# Shaping a minibinder for a HIRAN domain

How does a small protein cover a greasy patch ringed with charges? That is the problem posed by this site on a HIRAN domain-containing protein from Cellulomonas, where strands bearing valine and phenylalanine lie among arginines, glutamates and exposed backbone groups. A binder has to displace water without leaving those polar groups unpaired.

Target sequence: MSLFRRRPRVHVPFDEGCHAAEAPALQRGIVQALGHDARAGRLVPAELEVVRGREGRLALVWRQAFVGFVPADRVDELRGRLDALDRRAVALVPGAVLPMPDPAATDAPWRVWIGPVPDAIPPVPEGLDTLAVPERTILGVPVSKLRAPG

Starting 70-residue minibinder: MDKKLIKKARKKLKTKPPQPTLFYDEDDRSVVFIYEDGSYASTYEKRGVRLILRFFEGKDVEVVKLKVKQ

The two are predicted to dock like this:
Amino acid sequence: MSLFRRRPRVHVPFDEGCHAAEAPALQRGIVQALGHDARAGRLVPAELEVVRGREGRLALVWRQAFVGFVPADRVDELRGRLDALDRRAVALVPGAVLPMPDPAATDAPWRVWIGPVPDAIPPVPEGLDTLAVPERTILGVPVSKLRAPG
Amino acid sequence: MDKKLIKKARKKLKTKPPQPTLFYDEDDRSVVFIYEDGSYASTYEKRGVRLILRFFEGKDVEVVKLKVKQ
Repeated sequence: MSLFRRRPRVHVPFDEGCHAAEAPALQRGIVQALGHDARAGRLVPAELEVVRGREGRLALVWRQAFVGFVPADRVDELRGRLDALDRRAVALVPGAVLPMPDPAATDAPWRVWIGPVPDAIPPVPEGLDTLAVPERTILGVPVSKLRAPG
Repeated sequence: MDKKLIKKARKKLKTKPPQPTLFYDEDDRSVVFIYEDGSYASTYEKRGVRLILRFFEGKDVEVVKLKVKQ
């Protein structure tokens, strides 16, 4: 049964790595996906699934959790490669889940790196966790009114 | 907590053709996206839920509001 519905898994290159956006908003999911590894306080290699959203945006999934977003300035590069794949394919990029150097000083003790891990992880860019969201309209508005015509 | 939403979401899908579907808790405490093959991804922090709902807004993805009673 599952053999006839299996989605092909395709590894997609992402050679110049970067921090994923919005990890502070996704901490509970990241910690749950880490499981026992959250206690070790060290980098965990992660095969990241790339998921398409509205307006070409791309999200990252790992161990059944949303763990980040592709930064806006890297989306077009990766989306072009995804468009070449079978639409059923699971697109995978290399990455890692990172403990931040001073976890007590941050509300985001874990972040996600997309791409091969460099010898030294650069600092998180300013403005990375600023994707626009309606603060209360999604919470107070039925999601059915947010559906777009197909 | 996401186990309850996932369980309810899968029960709902058994009465429908397989298709990508986004389920969310009425109080916006959690969201789960389920592919037609039953694989899924979830999040359950307020900002994370808002980001994922916004992320799928206007996509050709069915969106279903569920209540998960505690």

All structures and effects on binding here come from computation, with nothing measured in the lab. Each variant makes substitutions in the working design, the best binder up to that point.

## The hydrophobic patch and its surroundings

Q: What does Ile52 to Gln do in the binder's second helix?

A: By the model, binding becomes much less likely. Ile52 rests against target Phe66 and Phe69, whereas the glutamine variant has no reliable placement. A polar amide may be costly to bury against these rings. Ile52 stays.

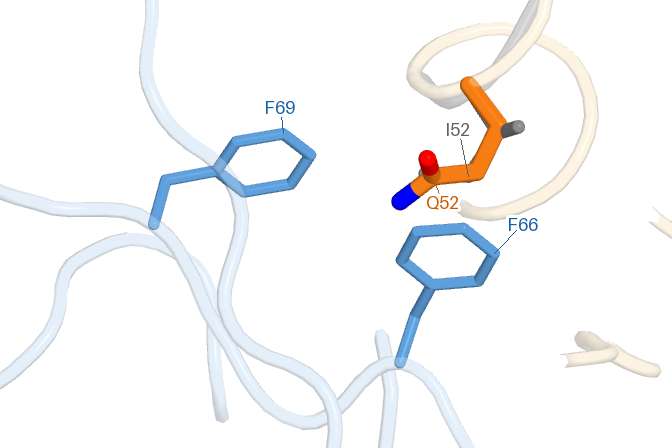
Ile52 to Gln, with the old side chain in gray, the new one in orange, and target Phe66 and Phe69 in blue. Here and below, any dashes link polar atoms that lie close in one sampled model; the text goes by what most predictions agree on, which may be fewer bonds.

Q: How does Phe55 to Leu fare, a turn along that helix?

A: The variant is far less likely to bind, the model says, and is dropped. Leucine keeps the backbone hydrogen bond with target Arg54 and still meets Gly53, Arg57 and Ala59, but loses the ring's contacts with target Val51, Arg52, Leu58 and Phe69. In this design, it apparently covers too little of the patch.

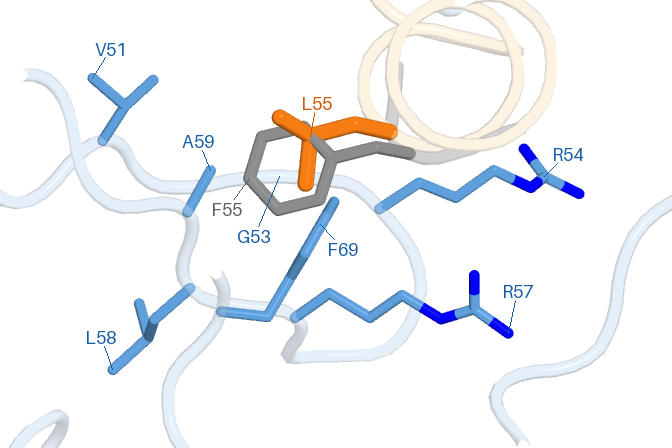
Phe55 to Leu among target Val51, Gly53, Arg57, Ala59 and Phe69.

Q: What about Tyr40 to Leu, Thr43 to Trp, Ile52 to Tyr and Lys59 to Asn together?

A: Predicted binding is much less likely, so none is kept. The original residues touch target Gln64, Phe66, Phe69, Gly53 and Arg54, and the variant finds no clear docking position. Larger rings at binder positions 43 and 52 might crowd target Phe66, though neither is tested alone.

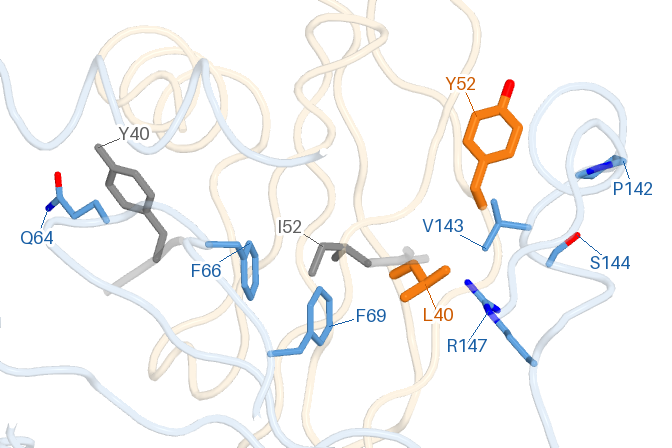
Ile52 to Tyr and Tyr40 to Leu, overlaid on the earlier pose near target Gln64, Phe66 and Phe69.

Q: What follows from Asp2 to Asn, Asp28 to Val, Asp37 to Glu and Leu51 to Val?

A: The model finds this set far less likely to bind, and it is discarded. Binder Leu51 normally reaches target Glu22, Phe69, Leu131 and Val133, while binder Asp37 lies against target Arg7. Valine is shorter than leucine and less suited to a helix, but with no dependable complex and several substitutions, the cause is uncertain.

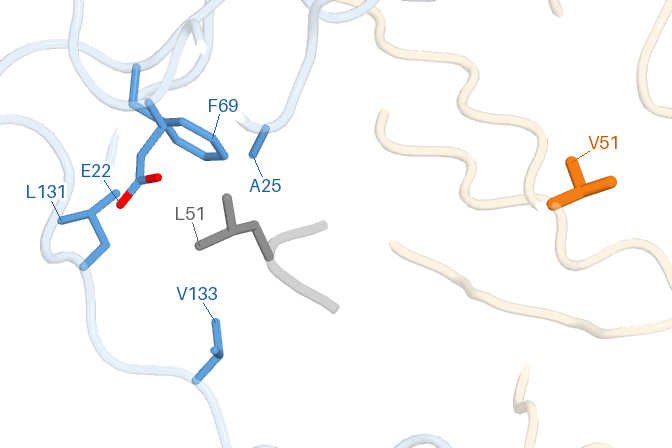
Leu51 to Val, overlaid on the earlier pose near target Glu22, Phe69, Leu131 and Val133.

Q: What is the effect of Val63 to Asp in the binder's fourth strand?

A: Binding is much less likely in the model, so valine remains. Val63 has no lasting target contact, and the variant cannot be placed with confidence. Contacts do not explain this; a charged residue that forms strands poorly may disturb the binder's own fold.

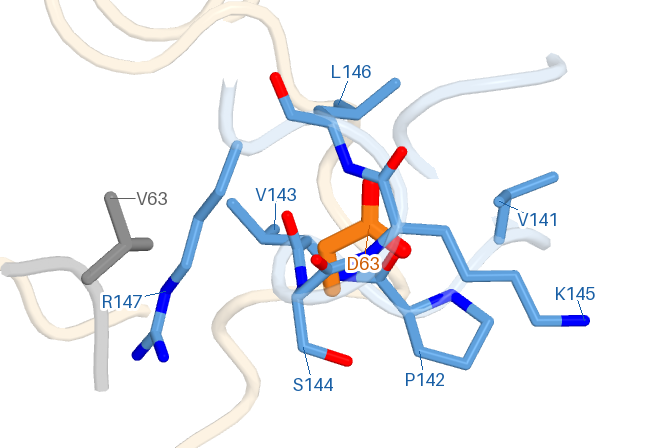
Val63 to Asp, overlaid on the earlier pose with target Val141 through Arg147.

Q: How do Phe33 to Tyr, Tyr40 to Pro, Glu45 to Ala and Phe56 to Ser combine?

A: They make binding far less likely by the model and are set aside. Binder Phe33 and Phe56 originally cover target Phe66, Tyr40 bonds to target Gln64, and Glu45 bonds to a target helix. No convincing arrangement replaces this. Proline in a strand and lost hydrophobic surface are both plausible causes.

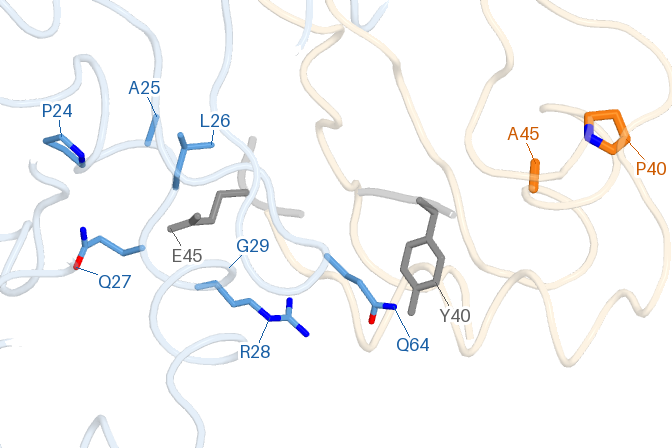
Glu45 to Ala and Tyr40 to Pro, overlaid on the earlier pose with target Pro24 through Gly29 and Gln64.

Q: And Phe56 to Ile alone?

A: The modelled likelihood of binding is about the same. Phenylalanine sits against target Val51 and Phe66, which isoleucine only grazes. The binder shifts and gains hydrogen bonds to target Pro24 and Arg54, perhaps offsetting the looser fit. The working design keeps Phe56.

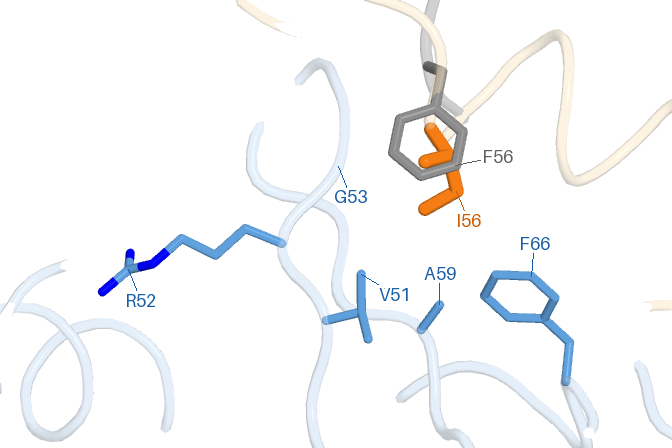
Phe56 to Ile beside target Val51, Arg52, Gly53, Ala59 and Phe66.

## The target's helix tip and charged rim

Q: What happens with Glu45 to Asp, in the loop before the binder's second helix?

A: This variant is more likely to bind, by the model, and becomes the working design. Glutamate hydrogen-bonds to the backbone of target Leu26, Gln27 and Arg28; aspartate bonds to that of Arg28 and Gly29. Either acid suits the exposed NH groups at the start of a helix, so the shorter side chain may simply fit more easily. A backbone hydrogen bond also appears between binder Arg54 and target Arg54.

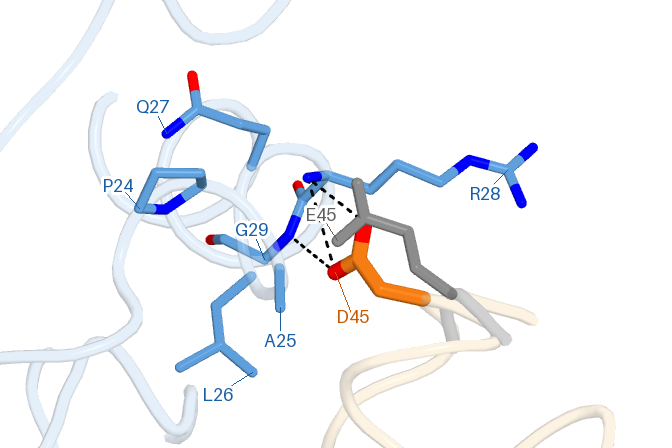
Glu45 to Asp beside target Pro24 through Gly29.

Q: How does Tyr35 to Arg play out on the binder's second strand?

A: The model sees binding as about equally likely, and Tyr35 stays. Tyrosine leans on target Arg7 and hydrogen-bonds to target Glu49. Arginine forms a salt bridge with Glu49 but brings positive charge close to Arg7, so attraction and repulsion may cancel.

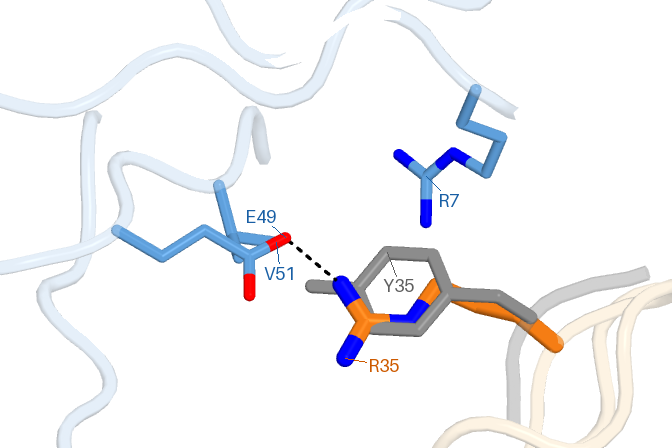
Tyr35 to Arg with target Arg7, Glu49 and Val51.

Q: What if Tyr35 to Arg comes with Asp2 to Ser, Arg10 to Phe and Ser42 to Thr?

A: Binding is predicted to be more likely, and all four enter the working design. Arg35 has the same mixed neighbors as before, and Ser2 makes no stable contact. Phe10 gains packing against target Phe4, while Thr42, a good strand former, preserves serine's backbone pairing with target Gln64 and Phe66. Since Arg35 alone changes little, the gain probably involves its companions.

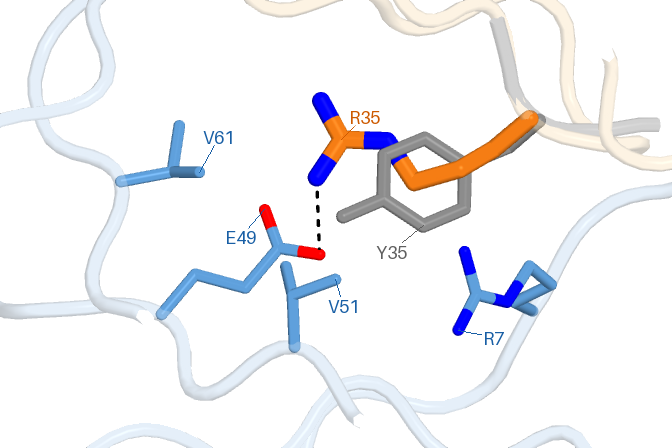
Tyr35 to Arg with target Arg7, Glu49, Val51 and Val61.

Q: What comes of Lys16 to Pro, Thr21 to Val, Tyr44 to Met and Lys59 to Met?

A: The model rates the variant more likely to bind, and the whole set is carried forward. Where Tyr44 only brushes target Arg28, Met44 settles against it and adds a backbone hydrogen bond. Met59 meets target Gly53 and Arg54, which lysine no longer reliably does. Pro16 and Val21 add no contacts. Flexible, uncharged methionine may suit these arginine-lined edges, but no substitution is isolated.

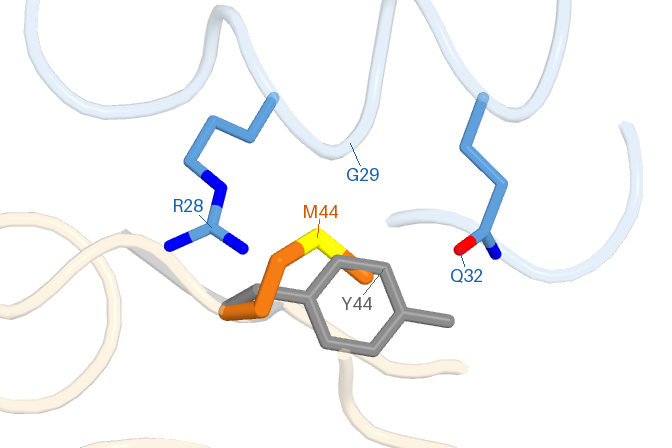
Tyr44 to Met near target Arg28, Gly29 and Gln32.

Q: What does Asp45 to Gly do at the target's helix tip?

A: It leaves the predicted chance of binding roughly unchanged. Glycine gives up aspartate's hydrogen bonds to the backbone of target Gln27 and Arg28 and only skims Arg28. Those bonds therefore seem dispensable here, and aspartate's earlier advantage may lie in being smaller than glutamate. Asp45 is retained.

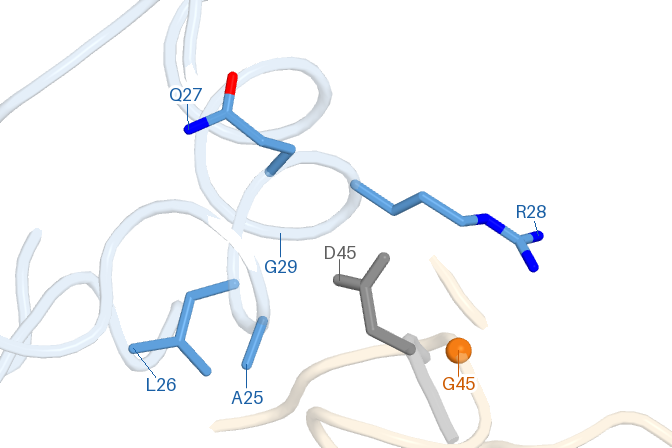
Asp45 to Gly beside target Ala25 through Gly29.

Q: How does the binder respond to Arg35 to Gly, Asp45 to Glu, Phe56 to Leu and Glu57 to His?

A: It is much less likely to bind, by the model, and the working design stands. Gly35 loses the salt bridge to target Glu49, and Glu45 restores the longer acid at the helix tip. Leu56 still meets target Val51 and Phe66, and His57 rests on target Arg54, but binder Phe55 loses target Val51 and Arg52. Several of these changes could contribute.

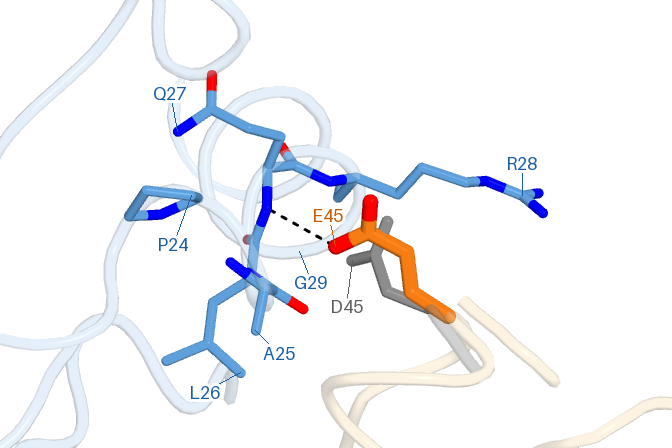
Asp45 to Glu beside target Pro24 through Gly29.

## The binder's loops and second helix

Q: What is the result of Pro18 to Val in a binder loop?

A: By the model, binding is about as likely as before. Neither residue holds a contact with the target, although binder Asp45 loses its hydrogen bond to target Gln27. Pro18 stays.

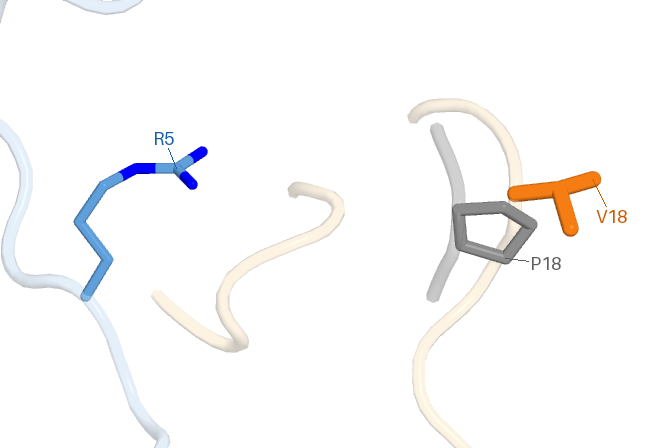
Pro18 to Val with target Arg5.

Q: What about Asp37 to Trp, Ile52 to Met, Phe56 to Leu and Glu57 to Gln?

A: The computed likelihood of binding falls sharply, and none is adopted. In the working design, Asp37 adjoins target Arg7, while Ile52 and Phe56 share target Phe66. The variant has no trustworthy pose. Removing acids near target arginines or reshaping the hydrophobic center could each be responsible.

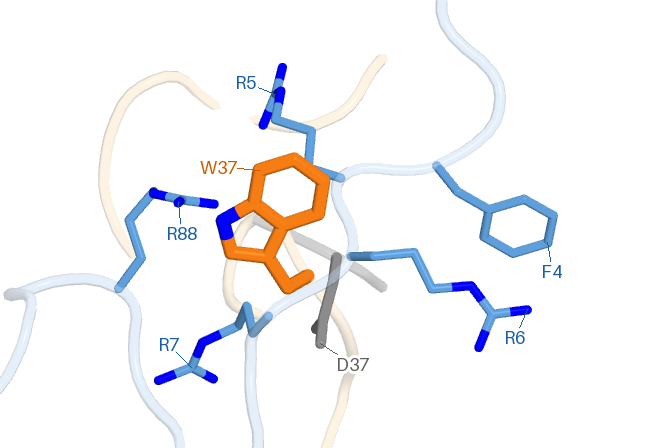
Asp37 to Trp, overlaid on the earlier pose near target Phe4, Arg5, Arg6, Arg7 and Arg88.

Q: How do Arg35 to Ile, Gly48 to Ile, Phe56 to Leu and Glu57 to Trp fare?

A: This variant is far less likely to bind in the model and is not kept. Binder Gly48 normally approaches target Ala25 closely enough for their backbones to hydrogen-bond, and isoleucine may not fit there. Ile35 also cannot form the salt bridge to target Glu49. Without a well-defined complex, both explanations are tentative.

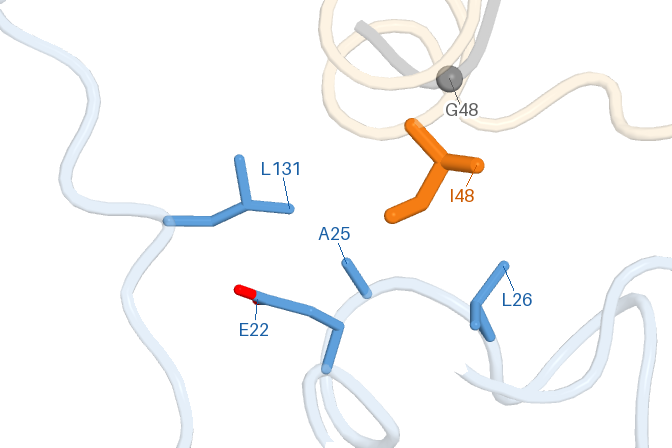
Gly48 to Ile with target Glu22, Ala25, Leu26 and Leu131.

Q: What happens with Tyr40 to Phe, Thr43 to Ala, Phe55 to Leu and Val63 to Ile?

A: The model finds little difference in how likely binding is, so the working design is unchanged. Phe40 still lies against target Gln64, Ala43 remains marginal, and Ile63 stays off the interface. Leu55 again covers less than phenylalanine, but this time retains target Phe69. That contact, or the other substitutions now present, may explain why leucine is tolerated here.

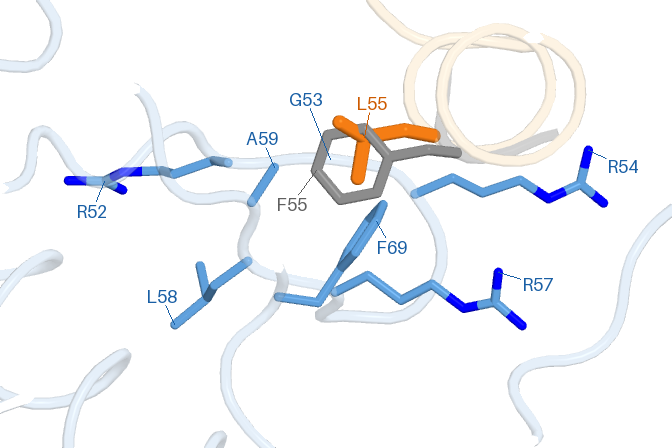
Phe55 to Leu among target Gly53, Arg54, Arg57, Ala59 and Phe69.

Q: What follows from Glu36 to Gln, Thr43 to Ser, Ile52 to Ala and Arg54 to Tyr?

A: Predicted binding is about equally likely, and the set is not carried forward. Ala52 loses isoleucine's contacts with target Phe66 and Phe69. Binder Tyr54 removes a positive charge near target Arg54 and lies against that residue, Arg57 and Leu146, possibly compensating. Gln36 and Ser43 contact little or nothing, like their predecessors.

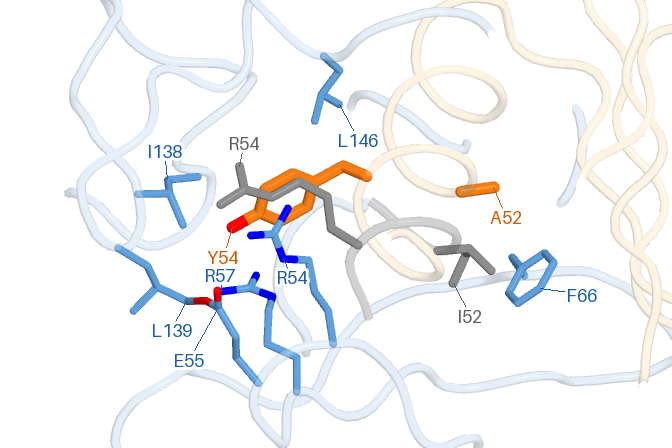
Arg54 to Tyr and Ile52 to Ala with target Arg54, Arg57, Phe66 and Leu146.

## The whole interface

The best design combines Asp2 to Ser, Arg10 to Phe, Lys16 to Pro, Thr21 to Val, Tyr35 to Arg, Ser42 to Thr, Tyr44 to Met, Glu45 to Asp and Lys59 to Met. By the model, it is far more likely to bind than the starting design.

Its sequence: MSKKLIKKAFKKLKTPPPQPVLFYDEDDRSVVFIREDGSYATTMDKRGVRLILRFFEGMDVEVVKLKVKQ

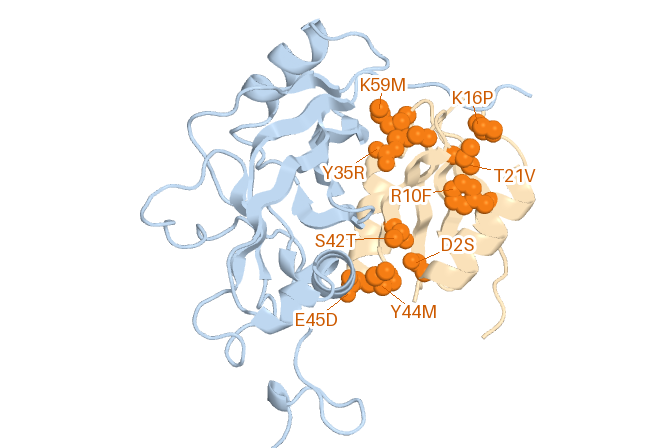
The final complex, with the target in pale blue, the binder in pale orange and the side chains that differ from the start as orange spheres.

The predictions favor a hydrophobic face, built from binder Phe33, Ala41, Leu51, Ile52, Phe55 and Phe56, over target Val51, Val61, Phe66 and Phe69. Phenylalanine is the safer choice at binder position 55, where leucine depends on context. Position 56 accepts isoleucine, while leucine there appears only in unfavorable combinations. Position 52 tolerates alanine in one combination, but not glutamine alone.

Around that face, the favored designs pair backbone with backbone: binder Thr42 with target Gln64 and Phe66, and binder Gly48 with target Ala25. Binder position 45 prefers a short residue, with aspartate ahead of glutamate and glycine comparable to aspartate. Tyrosine or arginine at position 35 can engage target Glu49, and methionines at 44 and 59 belong to a favorable set.

The predictions argue most clearly against a polar amide at binder position 52 and an acid at 63, even though the latter lies off the interface. Less certainly, since the evidence comes from combined substitutions, they also discourage bulk at position 48 and proline in the pairing strand.